# Shaping a minibinder for a PadR family regulator

A tryptophan sits on a strand of the target, a DNA-binding transcriptional regulator of the PadR family. On one side of it is a loop bearing threonine, arginine and proline, and on the other are helices carrying tyrosines. A 67-residue minibinder with three helices lies across this site. All structures and binding changes here come from computational predictions, and none has been measured.

Target sequence: MKDDTTESGDAHSCDPAGNPAHFPSTVAPPADEDPTLATHEQELRRGTVVFASLVACRSPQYGYSLLSTLTEAGIPTEANTLYPLLRRLEKQGLLTAEWNTEQTRPRKYYTVTDKGAEVADRLHSHWLALNSSITTLWKEGTR

Starting binder: HRETREERRRRLRRRLRRPLIRVLEKFGRRHEPLLFASENDEGDPEVRAFRATMEGFGRMFAAIDAL

A model of the two together, with the target as the first chain:
Amino acid sequence: MKDDTTESGDAHSCDPAGNPAHFPSTVAPPADEDPTLATHEQELRRGTVVFASLVACRSPQYGYSLLSTLTEAGIPTEANTLYPLLRRLEKQGLLTAEWNTEQTRPRKYYTVTDKGAEVADRLHSHWLALNSSITTLWKEGTR
Amino acid sequence: HRETREERRRRLRRRLRRPLIRVLEKFGRRHEPLLFASENDEGDPEVRAFRATMEGFGRMFAAIDAL
Repeated sequence: MKDDTTESGDAHSCDPAGNPAHFPSTVAPPADEDPTLATHEQELRRGTVVFASLVACRSPQYGYSLLSTLTEAGIPTEANTLYPLLRRLEKQGLLTAEWNTEQTRPRKYYTVTDKGAEVADRLHSHWLALNSSITTLWKEGTR
Repeated sequence: HRETREERRRRLRRRLRRPLIRVLEKFGRRHEPLLFASENDEGDPEVRAFRATMEGFGRMFAAIDAL
């Protein structure tokens, strides 16, 4: 019976209400191999990747640099997920893309548009409201 | 009206760059996931071939810009 599945598997924003000390170390790869949990973790993360990508692209980003930026921010994303997302965001006018041909290897750079920045601001507000709502529910359920 | 030497060179560079950019765009779209390959992904022959081709594009743009 793994203790990390009891409470922690799904809601690990270090909630100030009670979990400051429960993860001194994250060396629990076997628990992270549960396909059911991994599926739900990916689904929880899916909506945030759009928002995170728009925010990161406030500075010009190319494919690998965006993957690195998201990973360093704690939102790891696979290339196979990210490149169709970026193409869709470009088609929707939320990102613009241009090839830089002045480097040893040309790179395709993505930058957020004004419309994309407005969408990102709106998504940020929605995320804050959702986070507040979920936290309220969680606290009521653990009373 | 007479075109200066520098205006002619600038027009030539633009004429050469335009079709090369189109080829680059088509190549990049065809191999889109490889644009995201890790810098440490040198063991994969497909990644190596892709990067060699991109460096070839880089050399061609540099040669055009030097005209």

Each round changes the running best, which at first is the starting binder.

1. R17Y, L24F and E25T all fall in binder helix 1. Arg17 hydrogen-bonds to the target's Thr101, Leu24 rests against its Trp99 and Pro106, and Glu25 grazes Trp99. Is binding diminished in this variant? Prediction: yes, greatly. The binder cannot be placed with confidence, so there are no new contacts to read. Crowding by the larger ring at position 24 is one possible cause.

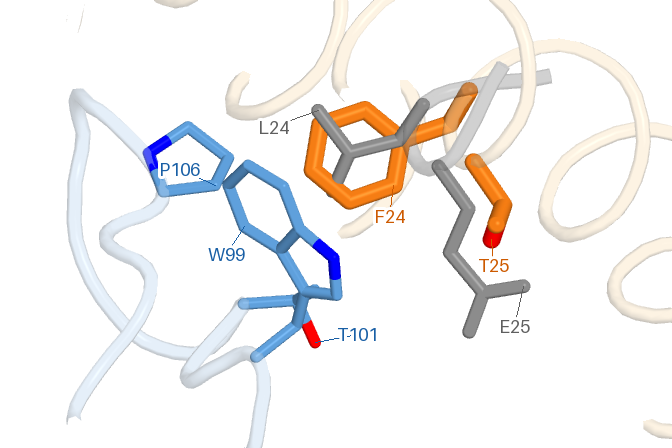
L24F and E25T near the target's Trp99, Thr101 and Pro106, with old side chains in gray, new ones in orange and target residues in blue. Here and below, any dashes link polar atoms that lie close in one sampled model; a bond that most other predictions lack is treated as absent in the text.

2. P33R replaces a helix 2 proline touching the target's Tyr83. In helix 3, R51N replaces an arginine close to the target's Arg105, and G56A a glycine with no lasting contact. What do they do to the strength of the complex? Prediction: they strengthen it. Arg33 still meets Tyr83, and Asn51 hydrogen-bonds to Arg105. Relief of charge repulsion may help, as may alanine's preference for helices, though neither is tested alone. All three changes enter the running best.

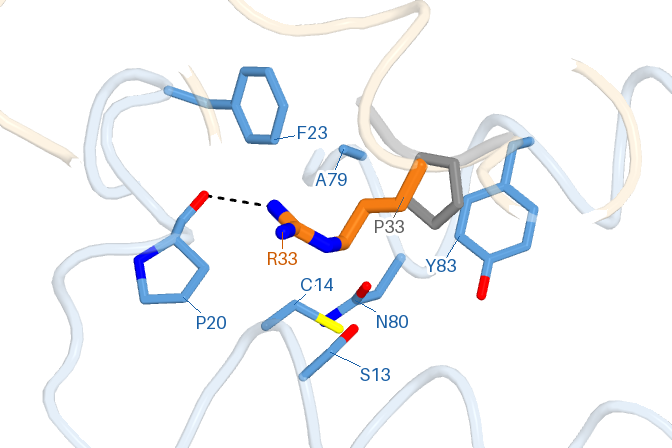
P33R near the target's Ala79, Asn80 and Tyr83, with the old binder laid onto the new pose.

3. R17E reverses the charge of an arginine that now reaches both Thr101 and Glu102 on the target. D44F and E46F replace acids outside the interface. Does this do anything to binding at all? Prediction: yes, it weakens it. Glu17 still hydrogen-bonds to Thr101, but the salt bridge to Glu102 is gone, a plausible cost. Neither phenylalanine finds a partner.

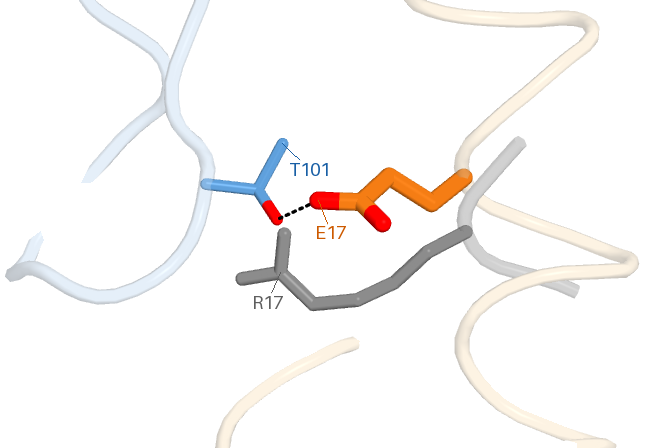
R17E beside the target's Thr101, with the old binder laid onto the new pose.

4. L35H comes with E46Q, which lies off the interface. Leu35, in helix 2, leans on the target's Trp99 and makes a backbone hydrogen bond with its Tyr64. Is this variant an improvement over the running best? Prediction: no, a step backward. His35 touches the target's Trp99, Arg107 and Lys108 and bonds to the Lys108 backbone, but the Tyr64 bond disappears. The added contacts apparently do not repay that loss.

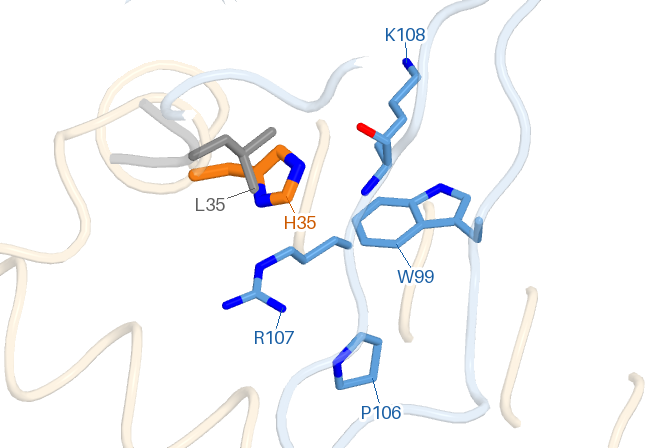
L35H among the target's Trp99, Pro106, Arg107 and Lys108.

5. L24M, M54E and F61L alter three hydrophobic residues. Leu24 and Met54 share the target's Trp99 and Pro106, Met54 also meets its Arg105, and Phe61 covers its Thr101. Is this variant the better binder? Prediction: no, far worse. The binder repositions, with Met24 and Leu61 still in contact. Glu54 forms a salt bridge with Arg105 but leaves Trp99 and Pro106, suggesting that a charge is a poor substitute for nonpolar cover here.

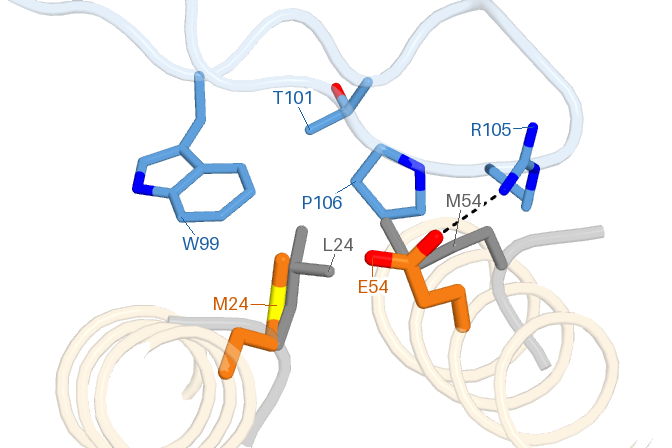
M54E and L24M near the target's Trp99, Thr101, Arg105 and Pro106.

6. S38K changes a loop serine beside the target's Tyr64. It comes with F50E and F61Y, where the old rings brush the target's Arg105 and cover its Thr101, respectively. Is binding diminished? Prediction: yes, severely. No reliable arrangement of the complex emerges, so contacts cannot explain the result. Lysine may fit the loop poorly, or losing Phe50 may unsettle the binder itself.

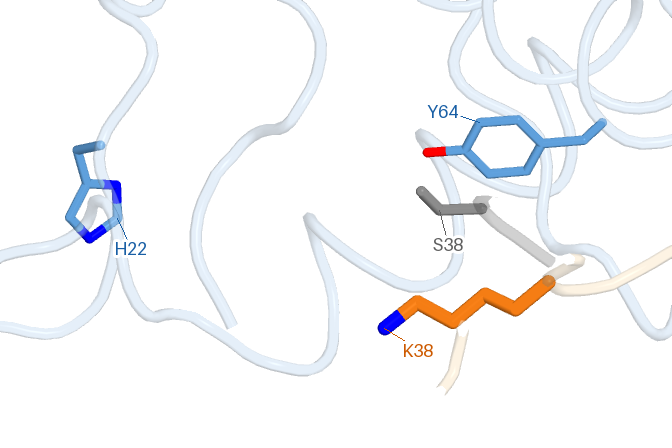
S38K near the target's His22 and Tyr64.

7. E32M is paired with the peripheral E46Q. Glu32, in helix 2, lies along the target's Tyr83 and forms a salt bridge with its Arg87. What does the pair do to the strength of the complex? Prediction: it weakens it. Met32 keeps the Tyr83 contact but cannot pair with arginine, and binder Leu35 loses its backbone bond. Position 32 probably benefits from having both length and negative charge.

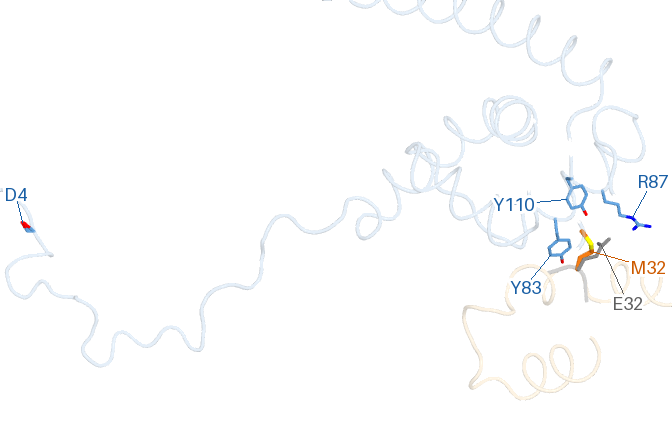
E32M near the target's Tyr83, Arg87 and Tyr110.

8. R29K changes a residue that only skims the target's Arg87. F57N and F61Y change helix 3 rings resting on its Pro106 and Thr101. Do they do anything to binding? Prediction: yes, they weaken it. Lys29 makes no lasting contact, while Asn57 and Tyr61 keep the same partners. The contacts say little, though a small amide probably covers proline less well than an aromatic ring does.

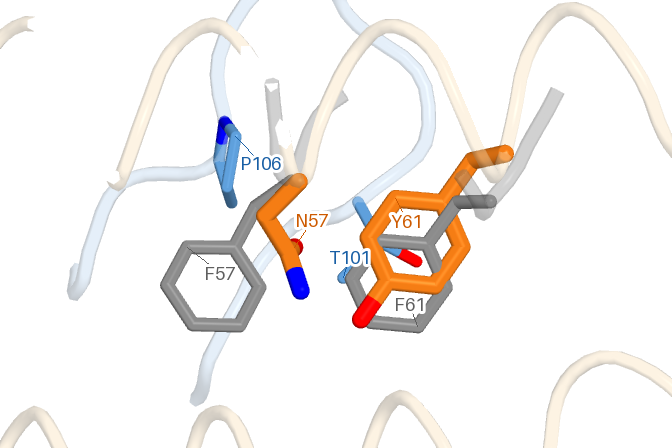
F57N and F61Y beside the target's Thr101 and Pro106.

9. R33I and F36D arrive with the outlying E46N. Arg33 touches the target's Tyr83, and Phe36 nestles among its Gly63, Ala79, Leu82, Tyr83 and Leu86. Is this an improvement over the running best? Prediction: no, a long step backward. The binder moves, Ile33 meets the target's Asn80, and Asp36 reaches neither Leu82 nor Leu86. Putting a short, charged group at a largely nonpolar pocket is the likeliest problem.

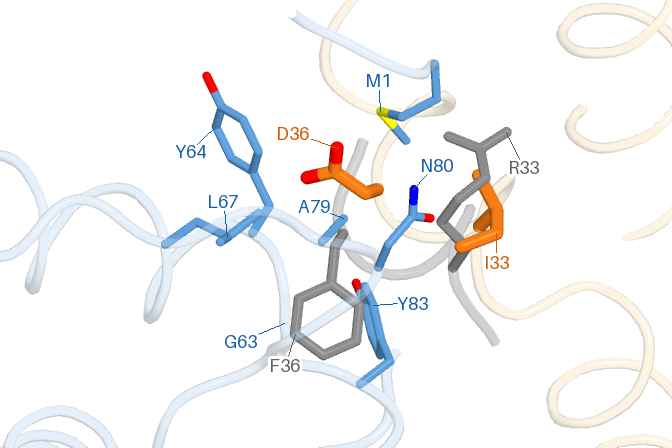
F36D and R33I near the target's Gly63, Leu67, Ala79, Asn80 and Tyr83.

10. F36K puts a lysine in place of that same pocket-filling ring, while D44V changes a loop residue away from the target. Is this variant the better binder? Prediction: no, worse. The binder again settles differently. Lys36 touches the target's Ala79 and Tyr83 and hydrogen-bonds to its Asn80, leaving the pocket's leucines behind. The pocket seems to suit neither sign of charge.

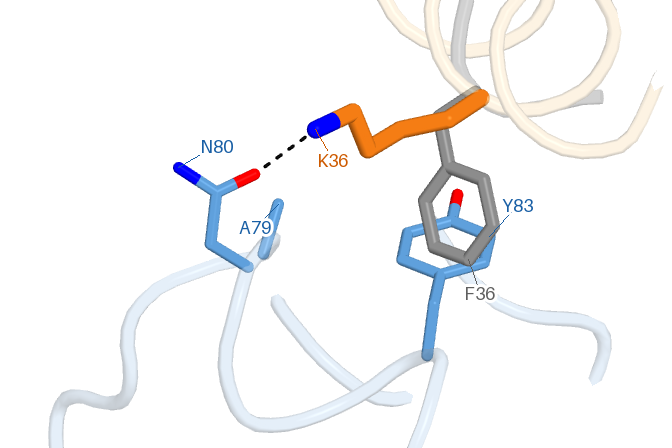
F36K near the target's Ala79, Asn80 and Tyr83, with the old binder laid onto the new pose.

11. R17G, E39K and M54F come together. Arg17 holds the target's Thr101 and Glu102, Glu39 in the binder's loop pairs with Arg105 and Arg107, and Met54 covers Trp99, Arg105 and Pro106. Is binding diminished? Prediction: yes, sharply. Phe54 keeps methionine's partners, but Gly17 and Lys39 lose their hold. The missing salt bridges are a likely cause, since lysine would be repelled by the arginines that attract glutamate.

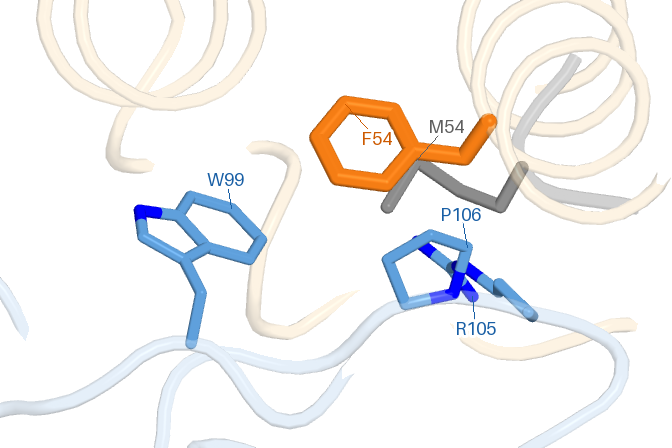
M54F against the target's Trp99, Arg105 and Pro106.

12. L24K puts a charge where leucine meets the target's Trp99 and Pro106. E32D shortens the acid that contacts its Tyr83 and Arg87. What does this do to the strength of the complex? Prediction: it weakens it greatly. The modelled binder has no dependable placement. Burying lysine could be costly, and aspartate could fall short of Arg87, but these effects cannot be separated.

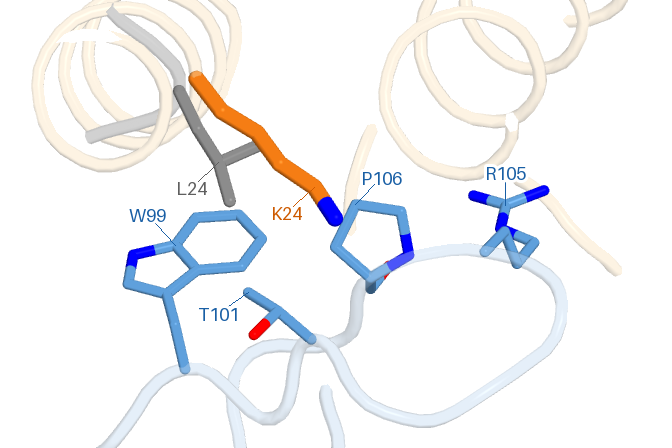
L24K near the target's Trp99, Thr101, Arg105 and Pro106, with the variant laid onto the earlier design's pose.

13. R17E and E46Q return, now with S38Y. Arg17 bonds to the target's Thr101 and Glu102, Ser38 adjoins its Tyr64, and Glu46 has no steady partner. Does this do anything to binding? Prediction: yes, it weakens it a great deal. Glu17 disengages, and although Tyr38 touches Tyr64, binder Leu35 loses its backbone bond there. Charge reversal and loop crowding may both contribute.

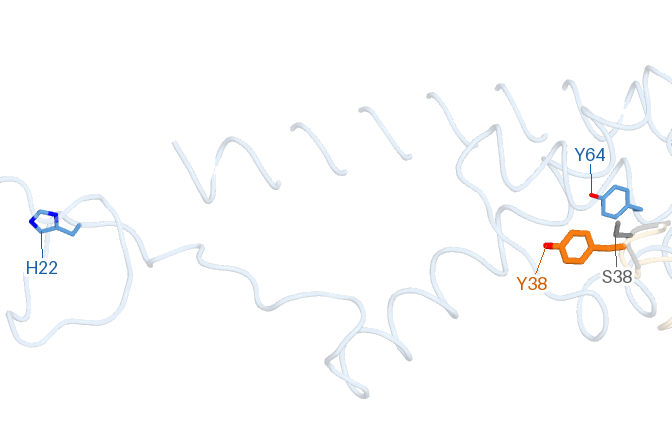
S38Y near the target's His22 and Tyr64.

14. L24Y and M54L reshape the residues that share the target's Trp99 and Pro106, and D44P alters a loop position that makes no contact. Is this an improvement over the running best? Prediction: no, a major step backward. The binder's position becomes too uncertain to interpret. As in round 1, a ring at position 24 may be too bulky, though proline could also distort the loop.

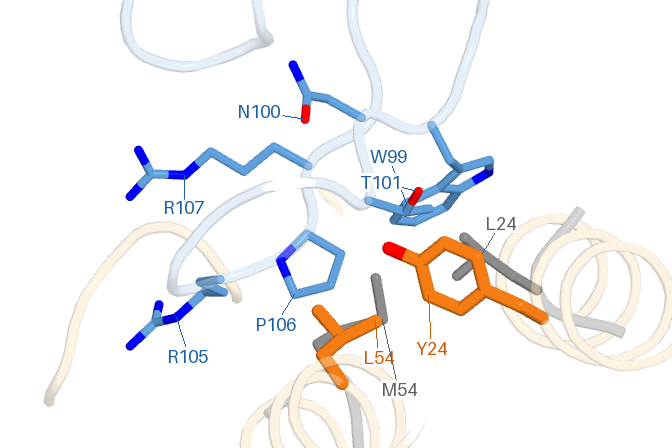
L24Y and M54L near the target's Trp99, Thr101, Arg105, Pro106 and Arg107.

15. D41Y changes a loop residue without a regular partner. N51Q lengthens the amide bonded to the target's Arg105, and F61Y adds a hydroxyl to the ring on its Thr101. Is this variant the better binder? Prediction: no, worse. Tyr41 only grazes the target's Phe23, and Tyr61 stays on Thr101. Gln51 touches Arg105 without the hydrogen bond, so the shorter amide may have the better reach.

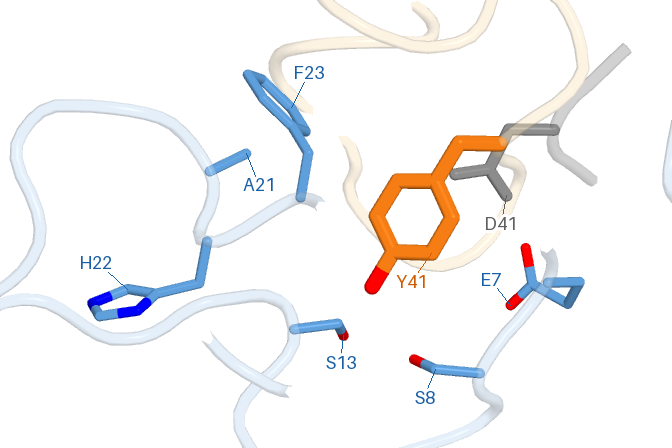
D41Y near the target's Ala21, His22 and Phe23.

16. E32Q, F36N and E55I are combined. Glu32 contacts the target's Tyr83 and Arg87, Phe36 fills the pocket beside Tyr83, and Glu55 skims Thr104 and Arg105. Is binding diminished? Prediction: yes, greatly. The binder slides, Gln32 bonds to the target's Tyr110 instead, and Ile55 remains marginal. Asn36 stays by Gly63 and Tyr83 but misses the leucines, suggesting that even an uncharged polar group suits this pocket poorly.

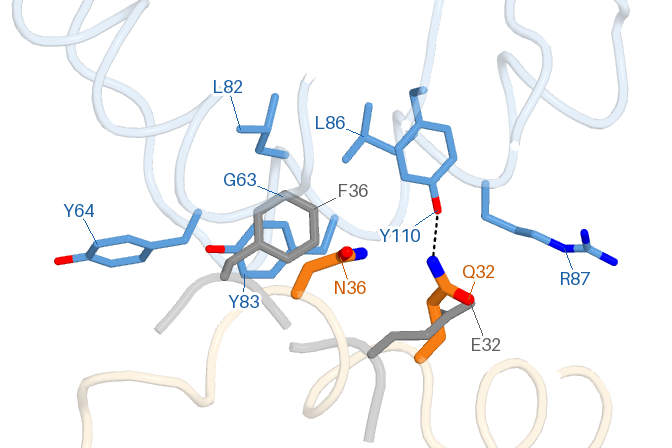
F36N and E32Q near the target's Gly63, Leu82, Tyr83, Leu86, Arg87 and Tyr110.

17. S38P replaces the loop serine beside the target's Tyr64, and E55L the helix 3 glutamate at the fringe of its Thr104 and Arg105. What do they do to the strength of the complex? Prediction: they strengthen it. Pro38 sits against Tyr64, Leu55 stays peripheral, and binder Glu39 gains contact with the target's Tyr62. A compact proline may steady the loop, though leucine's share is unknown. Both changes join the running best.

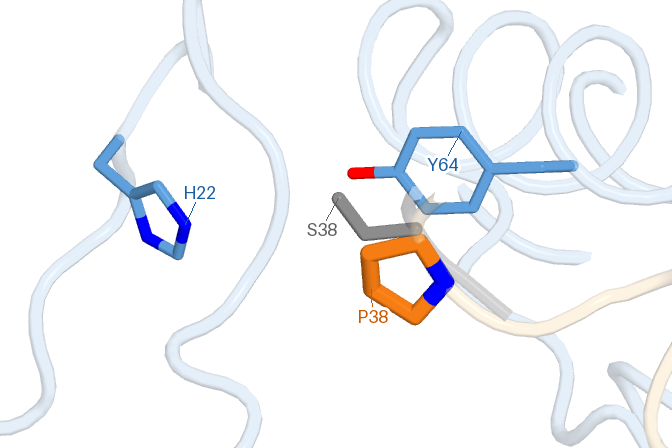
S38P near the target's His22 and Tyr64.

18. R17H replaces the arginine bonded to the target's Thr101 and Glu102, and F36L swaps the pocket's ring for a smaller hydrophobic group. Does this do anything to binding? Prediction: yes, it weakens it. His17 merely brushes Thr101. Leu36 keeps most of the pocket but misses the target's Leu86, and binder Leu35 loses its backbone bond. Both replacements may simply be too short.

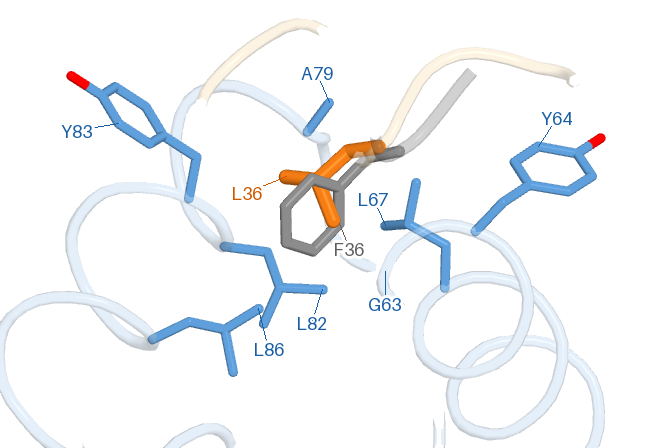
F36L among the target's Gly63, Ala79, Leu82, Tyr83 and Leu86.

The best design overall comes from round 17 and carries P33R, S38P, R51N, E55L and G56A. Its modelled interface is confident, and it is predicted to bind better than the starting binder.

Final binder: HRETREERRRRLRRRLRRPLIRVLEKFGRRHERLLFAPENDEGDPEVRAFNATMLAFGRMFAAIDAL

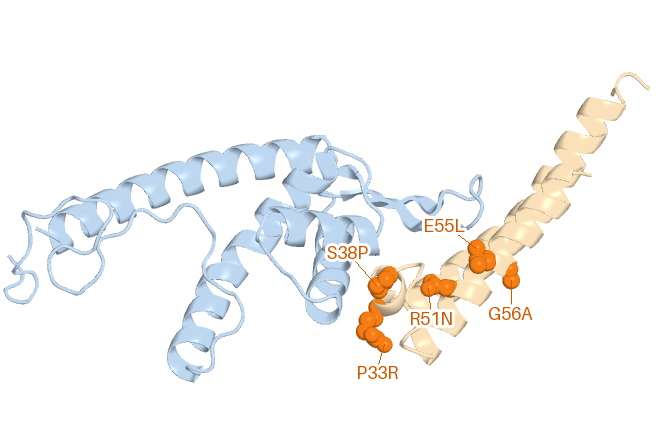
The whole final complex, with the target in pale blue, the binder in pale orange and side chains that differ from the start as orange spheres.

What does this target want from a binder? Because changes always came in groups, each preference is an inference. The predictions favor two nonpolar anchors. One is a large ring, the binder's Phe36, in the pocket lined by the target's Ala79, Leu82, Tyr83 and Leu86. The other is the binder's Leu24, Leu35, Met54, Phe57 and Phe61, spread over the target's Trp99, Thr101 and Pro106.

Around these anchors, the predictions favor matched polar partners: binder Arg17 for the target's Thr101 and Glu102, Glu32 for Arg87, Glu39 for Arg105 and Arg107, and a neutral Asn51 for Arg105. Near the target's Tyr64, they favor a compact residue such as Pro38 and an intact backbone hydrogen bond from Leu35. They argue against charged or polar groups in either anchor, bulky residues at binder positions 24 and 38, and shortening or reversing the side chains that form salt bridges.